# Side-chain swaps in a minibinder against holo-[acyl-carrier-protein] synthase

The target was holo-[acyl-carrier-protein] synthase from Alphaproteobacteria.

Target sequence: MIIGIGTDLCDIRRIEKTLARHGERFVQRVFTPTEQKLAERRRNRAATYAKRFAAKEACAKALGTGFRQGVFFRDLGVVNLPSGKPTLTLTGGAAVRLAALTPPGHVAKIDLALTDDWPLAQAFVIISAEPM

Starting binder sequence: MLSKEEKEEIFDEIFDLLMFGLDDDEDEEEGEKLFPESYSELSELRKDPNATKEDYIRFLRKLRRRYPSAITGKSLKLYKKLIKKLQ

Co-folded model of the target and the binder:
């Protein structure tokens, strides 16, 4: 059963401006090392970061907290599976919140979709609970 | 009343303020909370069709009160400019 849904739109131009003005601090405070490694290998860094930013916002909405109650940007890590499919790995306060939303005898499943059509990046997050 | 264009400009300027706050902040615990919590509140204001200049002033004053070590230097200069612009 679905226990959370979230979506977000992120302006890639705002991310471009932020990277130019605040690069290292913004990147280190908001993105995981895995996300940084991927984005720095991509030709379009700003679009790659913008999609991850939108994913974190969408996930925070799906958790029902936003970035409150101990849920931080770095706790919502986007990773690619070997297939290339993106997903989210939740740690810290985000993992605690996900566990709290998940009914007894169930396991949480997170589905993430990313796209961009300049100047917008978009993310959708669905959190489901499935019987163990 | 704020036009759609004015709301987007204010959002961009406050977003920059939060980024300068990350650069300026020397307190690691305060710095971890500054952007996530403030960004969530800012996003709610942006989406509120009834938000006024006074709501943004209140947000900014609350931000400075909560994160005094982060609103210094460049972020403080931008804070003062935004308050003056909204008044």
């Amino acid at each position: 059963m679905i226990i959370g849904i979230g979506t977000d739109l992120c302006d890639i131009r705002r991310i471009e401006k932020t990277l130019a003005r605040h690069g290292e601090r913004f990147v280190q405070r908001v993105f995981t090392p895995t996300e940084q490694k991927l984005a720095e290998r991509r030709r379009n860094r700003a679009a790659t970061y913008a999609k991850r930013f939108a994913a974190k916002e969408a996930c925070a909405k799906a958790l029902g907290t936003g970035f409150r109650q101990g849920v931080f940007f770095r706790d919502l890590g986007v990773v690619n599976l070997p297939s290339g499919k993106p997903t989210l790995t939740l740690t810290g306060g985000a993992a605690v919140r996900l566990a709290a939303l998940t009914p007894p005898g169930h396991v949480a499943k997170i589905d993430l979709a990313l796209t961009d059509d300049w100047p917008l990046a978009q993310a959708f997050v669905i959190i489901s609970a499935e019987p163990m | 009343m704020l036009s759609k264009e004015e709301k987007e400009e204010i959002f961009d300027e406050i977003f920059d303020l939060l980024m300068f706050g990350l650069d300026d902040d020397e307190d690691e615990e305060e710095g971890e909370k500054l952007f996530p919590e403030s960004y969530s509140e800012l996003s709610e204001l942006r989406k509120d069709p009834n938000a006024t200049k006074e709501d943004y002033i209140r947000f900014l004053r609350k931000l400075r009160r909560r994160y005094p070590s982060a609103i210094t230097g460049k972020s403080l200069k931008l804070y003062k400019k935004l308050i003056k612009k909204l008044q």

All structures and binding effects here were computed rather than measured, so experiments might tell a different story.

## E26L and R46D

The first variant, E26L with R46D, was inferior to the starting design by the score. The binder's Glu26 sat in a loop without a regular partner, while Arg46, on helix 2, lay near the like charge of target Arg14. Aspartate should have relieved that repulsion, but the variant could not be placed reliably on the target, so contacts offered no explanation.

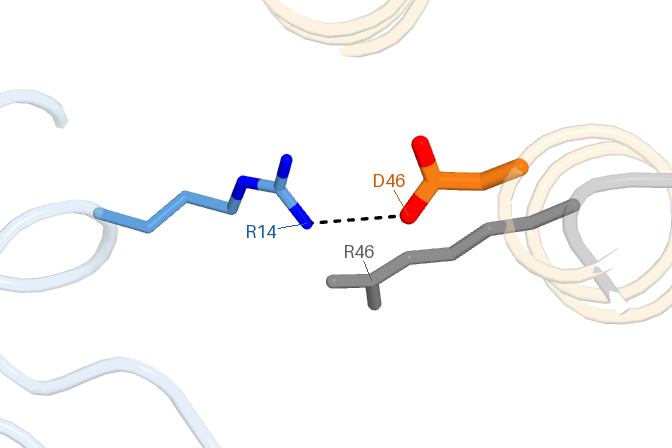
R46D beside target Arg14, with the old side chain in gray, the new one in orange and the target in blue. Throughout, dashed lines are the polar contacts of just the one model drawn; the description keeps to bonds found in a majority of the models.

## D16A and E44F

Combining D16A with E44F was predicted to weaken binding relative to the start. The binder's Asp16, on helix 1, had formed a salt bridge with target Arg21, and Glu44, on helix 2, another with target Arg68. No dependable pose emerged, but neither replacement carries a charge, so losing those bridges was a plausible cause.

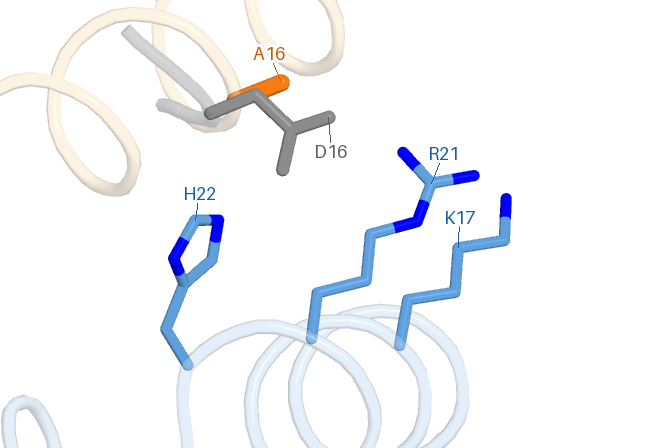
D16A with target Lys17, Arg21 and His22.

## F35M and S40I

Two helix 2 swaps, F35M and S40I, gave a variant inferior by the score, leaving the start as the current lead. The binder's Phe35 had nestled against target Val30, Phe53 and Phe73, and Ser40 had hydrogen-bonded to the backbone of target Phe67. Methionine lacks the ring and isoleucine the hydroxyl. Either loss could have mattered, though the new arrangement was uncertain.

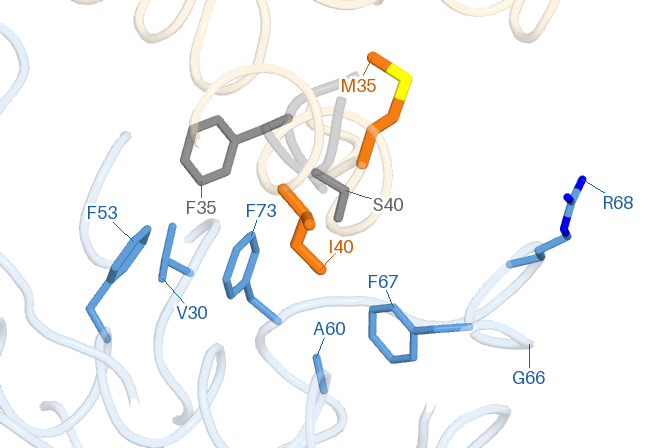
F35M and S40I among target residues including Val30, Phe53, Phe67 and Phe73.

## D12Q, L22F and R46D

Together, D12Q, L22F and R46D were predicted to strengthen binding, and this variant became the current lead. The binder's Asp46 formed a salt bridge with target Arg14, replacing repulsion with attraction. On helix 1, Gln12 gave up aspartate's bridge to that same arginine, and Phe22 lost leucine's contacts with target Arg25 and Arg29.

Elsewhere, binder Phe15 shifted from target Arg14 to Phe26, and binder Asp16 and Lys47 gained bonds to target His22 and Asp8, respectively. The charge reversal was an appealing explanation, but it had not sufficed alongside E26L, so the credit belonged to the combination.

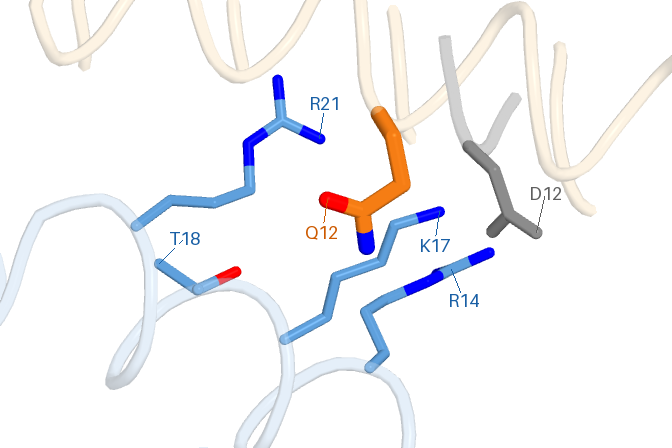
D12Q with target Arg14, Lys17, Thr18 and Arg21.

## E28K and D46I

E28K with D46I was inferior to the current lead by the score. Binder loop position 28 had no lasting contact with either charge. Ile46 merely grazed target Arg14, where aspartate had made a salt bridge, and binder Lys47 lost a bridge to target Glu57. The missing charge pairs probably contributed.

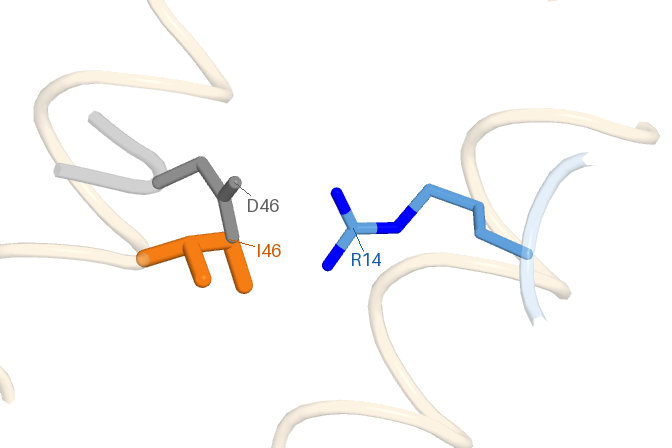
D46I beside target Arg14.

## E8K and E32Q

The prediction for E8K with E32Q was weaker binding. On binder helix 2, Gln32 did more than glutamate had, hydrogen-bonding to the backbone of target Gln28 and resting against target Arg29 and Arg74. On helix 1, however, Lys8 lost the salt bridge to target Arg14, and binder Asp23 also lost its bridge to target Arg25. The losses apparently outweighed the gains.

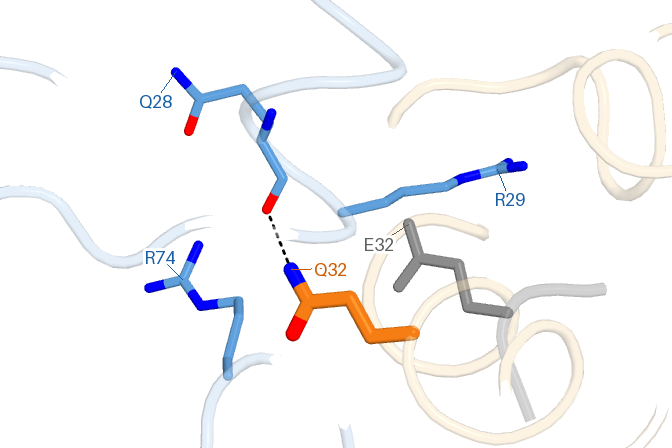
E32Q with target Gln28, Arg29 and Arg74.

## S40I, S43V and E44Q

S40I, S43V and E44Q, all on helix 2, were predicted to weaken binding greatly. The binder's Ser40 had bonded to the backbone of target Phe67, Ser43 had brushed target Glu57, and Glu44 had paired with target Arg68. Removing two hydroxyls and a charge probably left this face poorly matched to its polar partners, although no trustworthy pose was available to check.

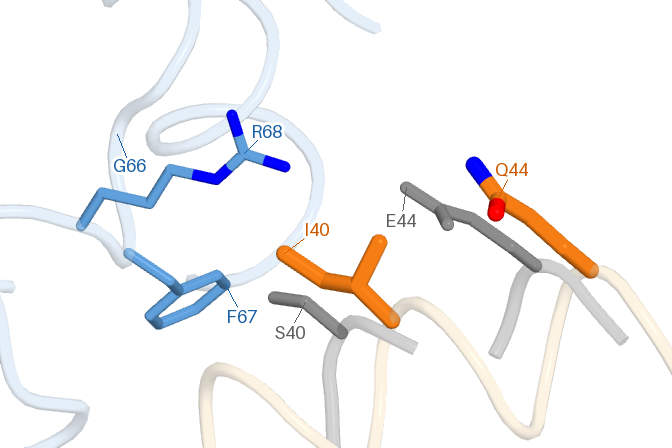
S40I and E44Q with target Gly66, Phe67 and Arg68.

## Q12D and S40D

The variant carrying Q12D and S40D was far inferior by the score, and its placement was unresolved. Binder position 12, only lightly engaged, simply returned to its starting residue. Position 40 traded a hydroxyl for a charged group that normally cannot donate a hydrogen bond, perhaps a poor match for the backbone of target Phe67.

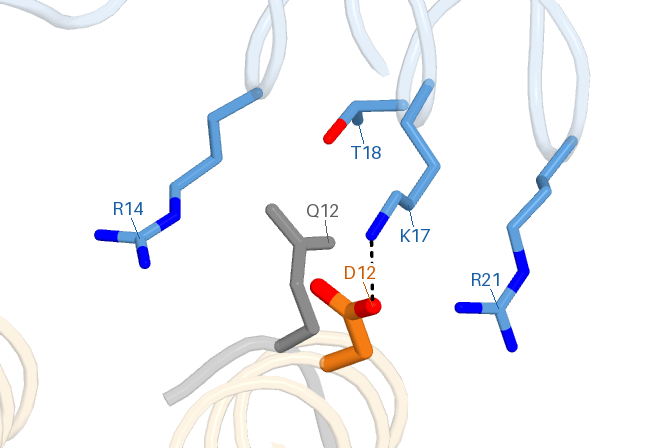
Q12D with target Arg14, Lys17, Thr18 and Arg21.

## F15A and M19R

Much weaker binding was predicted for F15A with M19R. Both original helix 1 residues had leaned on target Phe26, and Met19 also on target Arg29 and Val30. The variant found no convincing pose. Alanine presumably left a gap, while arginine brought positive charge to a greasy patch bordered by target arginines.

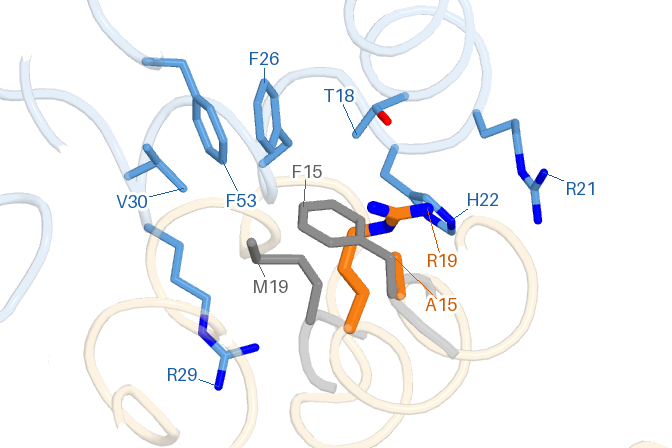
M19R and F15A, with the variant laid onto the current lead's pose, near target residues including His22, Phe26, Arg29 and Val30.

## Q12D, E28Y and E41D

By the score, Q12D, E28Y and E41D made an inferior variant. The binder's Asp12 and Asp41 turned glancing contacts into salt bridges with target Lys17 and Arg68, while Tyr28 only skimmed target Arg29. Meanwhile, binder Glu8 lost its bridge to target Arg14, and binder Tyr39 and Ser40 lost their packing and hydrogen bond with target Phe67. The new bridges seemed not to repay that disruption.

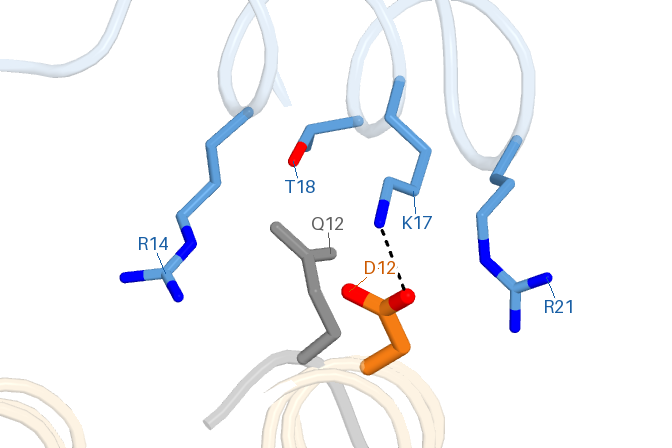
Q12D alongside target Arg14, Lys17, Thr18 and Arg21.

## D16G, L18G and E44Y

D16G, L18G and E44Y were predicted to weaken binding sharply. The binder lost the acids that had engaged target Arg21, His22 and Arg68, along with a leucine that scarcely reached target Arg29. Two flexible glycines may also have destabilized helix 1, but without a reliable structure this remained conjecture.

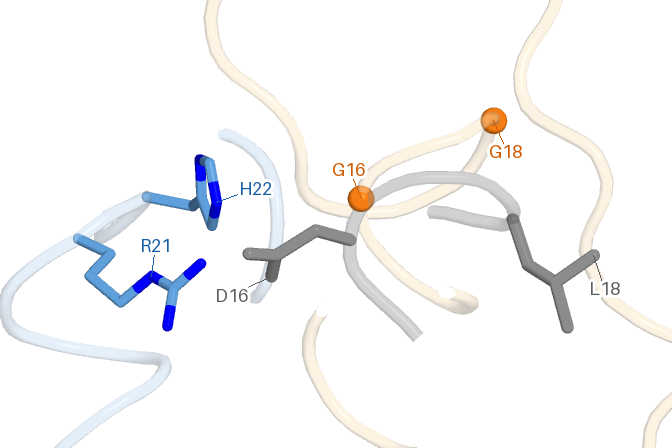
D16G and L18G, with the variant superimposed on the current lead's pose, near target Arg21 and His22.

## E8K, E28Y and F35N

Next came E8K, E28Y and F35N, a set far inferior by the score. The binder's Lys8 exchanged a bridge to target Arg14 for a position near the positive target Arg13. Tyr28 found no steady partner, and the small, polar Asn35 lost phenylalanine's packing against target Phe73. Charge mismatch and lost hydrophobic contact were both likely costs.

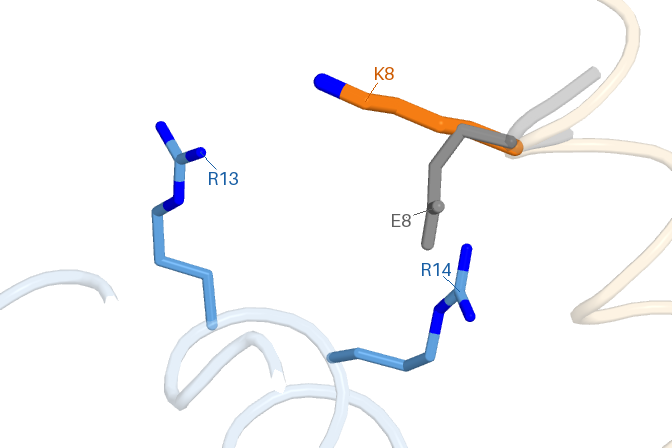
E8K with target Arg13 and Arg14.

## S43Y and D46Y

With S43Y and D46Y, predicted binding weakened markedly, and no clear pose remained. Tyrosine could not reproduce the salt bridge from binder Asp46 to target Arg14. At binder position 43, its ring may have been too large for the space beside target Glu57.

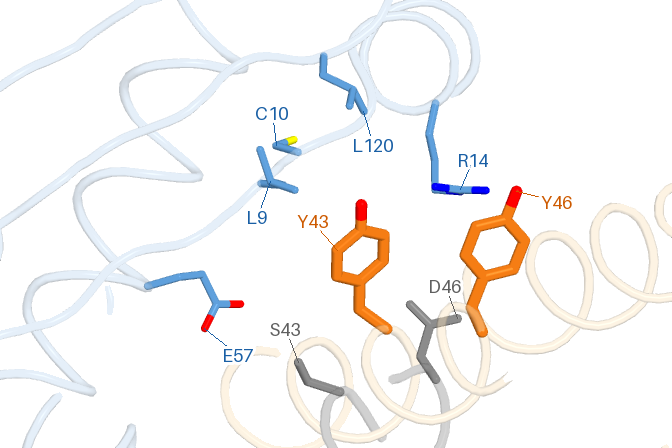
S43Y and D46Y with target Leu9, Cys10, Arg14, Glu57 and Leu120.

## E8A, Y39P and D46E

The combination of E8A, Y39P and D46E was far inferior by the score. The binder's Tyr39 had lain against target Phe53, Phe67 and Phe73 while hydrogen-bonding to target Glu57. Proline removed that ring and hydroxyl and may have distorted helix 2. Of the two acids bridging to target Arg14, one was removed and the other lengthened. The resulting pose was too uncertain to interpret.

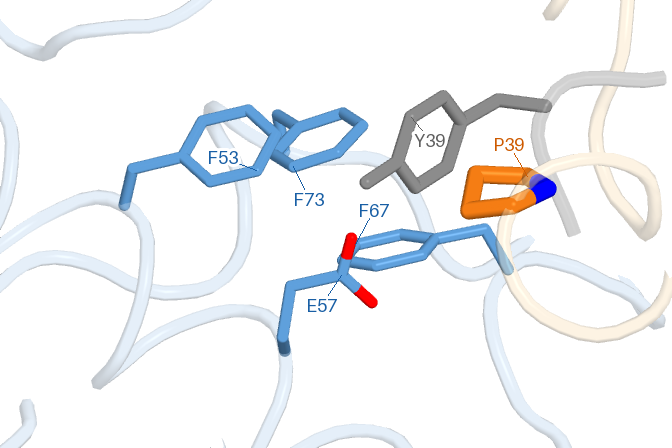
Y39P with target Phe53, Glu57, Phe67 and Phe73.

## E9N and F35W

E9N with F35W left predicted binding essentially unchanged, and neither swap was kept. Position 9 on binder helix 1 had no persistent contact either way. The binder's Trp35 retained packing against target Phe73 and added target Arg29 and Val30, suggesting room for a larger aromatic ring without an evident benefit.

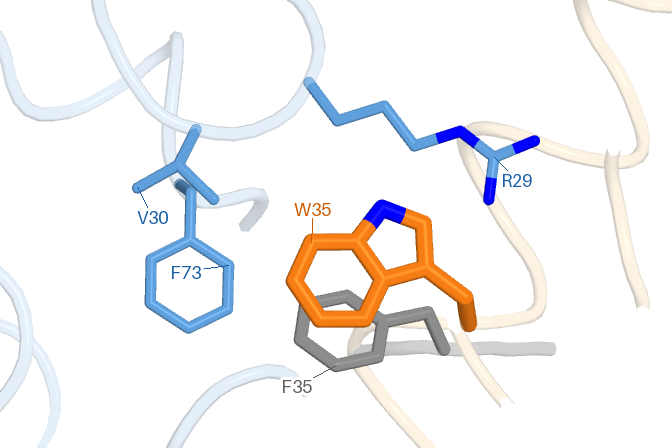
F35W with target Arg29, Val30 and Phe73.

## E26L and P36M

E26L with P36M was predicted to strengthen binding greatly, and both swaps entered the current lead. Like the glutamate before it, the binder's Leu26 had no regular target contact. On helix 2, Pro36 had touched target Phe67 and Phe72, whereas Met36 also reached target Phe73. Binder Gln12 gained hydrogen bonds to target Thr18 and the Arg14 backbone.

A flexible hydrophobic chain plausibly fitted the aromatic cluster better, and replacing proline may have steadied the helix. Neither swap was tested alone, however. The current lead now contained both E26L and R46D, the pair that had been inferior on the starting design, showing how much context mattered.

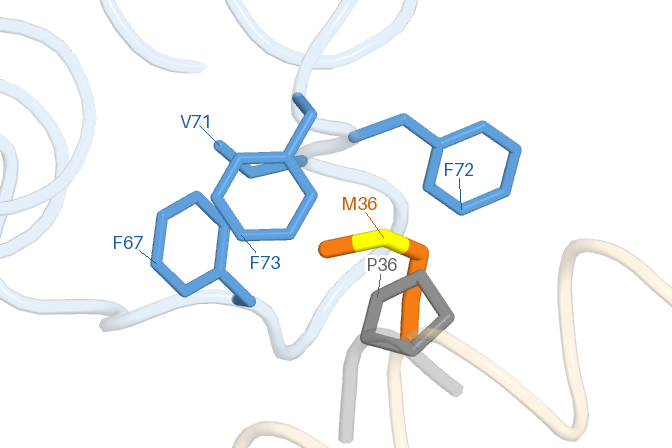
P36M with target Phe67, Val71, Phe72 and Phe73.

## F20Y and L34E

Adding F20Y and L34E produced a variant superior by the score, which took over as the current lead. On binder helix 1, Tyr20 settled against target His22, which phenylalanine had only grazed. Binder Phe22 gained a backbone hydrogen bond to target Arg29 and binder Lys33 met target Phe72, although Gln12 lost its new hydrogen bonds. Position 34 on helix 2 made no steady contact before or after, so glutamate may simply have suited an exposed site.

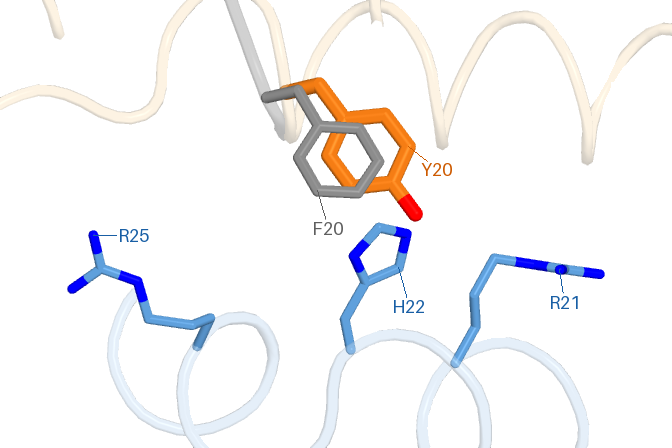
F20Y with target Arg21, His22 and Arg25.

## F11M and E34L

F11M with E34L was far inferior by the score and could not be positioned with confidence. On binder helix 1, Phe11 had rested against target Arg14, and methionine lacks the aromatic face that suits arginine's flat, charged group. Restoring leucine at binder position 34 may also have contributed.

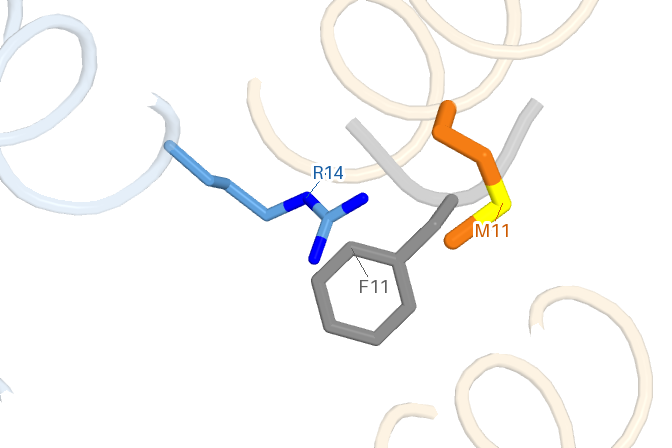
F11M beside target Arg14.

## E8H and S43L

For E8H with S43L, the prediction was a large weakening of binding. The binder's His8 made a hydrogen bond to target Arg14 in place of a salt bridge. Leu43 traded serine's hydrogen bond with target Glu57 for packing against target Phe67. Binder Asp46 and Glu41 also lost their bridges to target Arg14 and Arg68, so the cost probably extended beyond the swapped sites.

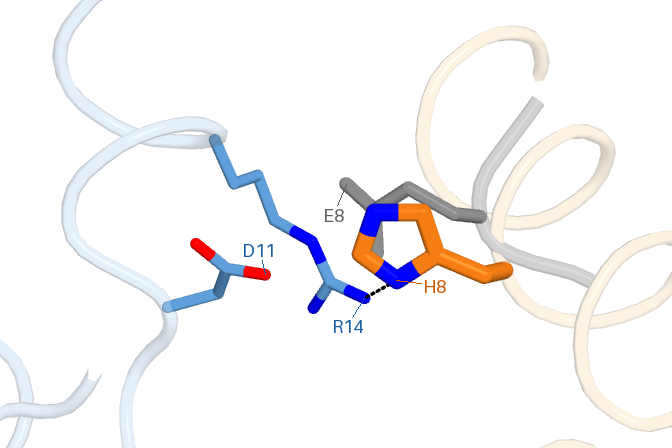
E8H with target Asp11 and Arg14.

## The design with D12Q, F20Y, L22F, E26L, L34E, P36M and R46D

The best design overall carried these seven swaps. It was far superior to the start by the score, and its interface was predicted with confidence.

Final binder sequence: MLSKEEKEEIFQEIFDLLMYGFDDDLDEEEGEKEFMESYSELSELDKDPNATKEDYIRFLRKLRRRYPSAITGKSLKLYKKLIKKLQ

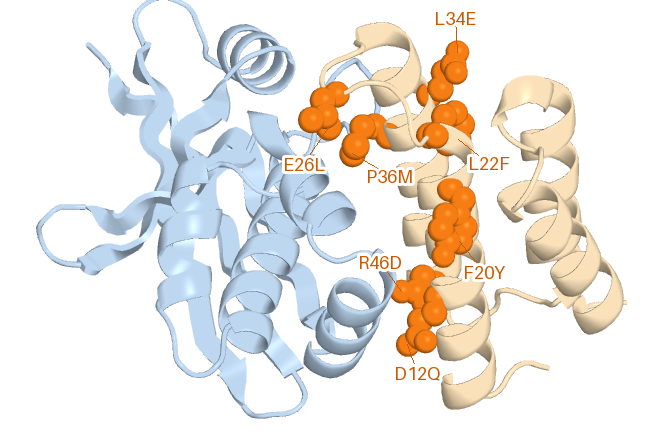
The whole final complex, with the target in pale blue, the binder in pale orange and side chains that differ from the start as orange spheres.

## What this target wants from a binder

The predictions favored acids facing the target's arginines: binder Glu8 and Asp46 at target Arg14, binder Asp16 at target Arg21, and binder Glu41 and Glu44 at target Arg68. They also favored hydrophobic packing, with binder Phe11 against target Arg14 and binder Phe15 and Met19 against target Phe26. The target's Phe53, Phe67, Phe72 and Phe73 were best served by an aromatic ring at binder position 35, methionine at 36 and tyrosine at 39. Small hydroxyl side chains at binder positions 40 and 43 suited the target's Phe67 backbone and Glu57.

The predictions generally disfavored variants that removed those acids, put polar or charged residues into the hydrophobic patches, replaced the two serines, or introduced glycine or proline into the helices. Because every variant combined swaps, these preferences remained inferences about positions working together.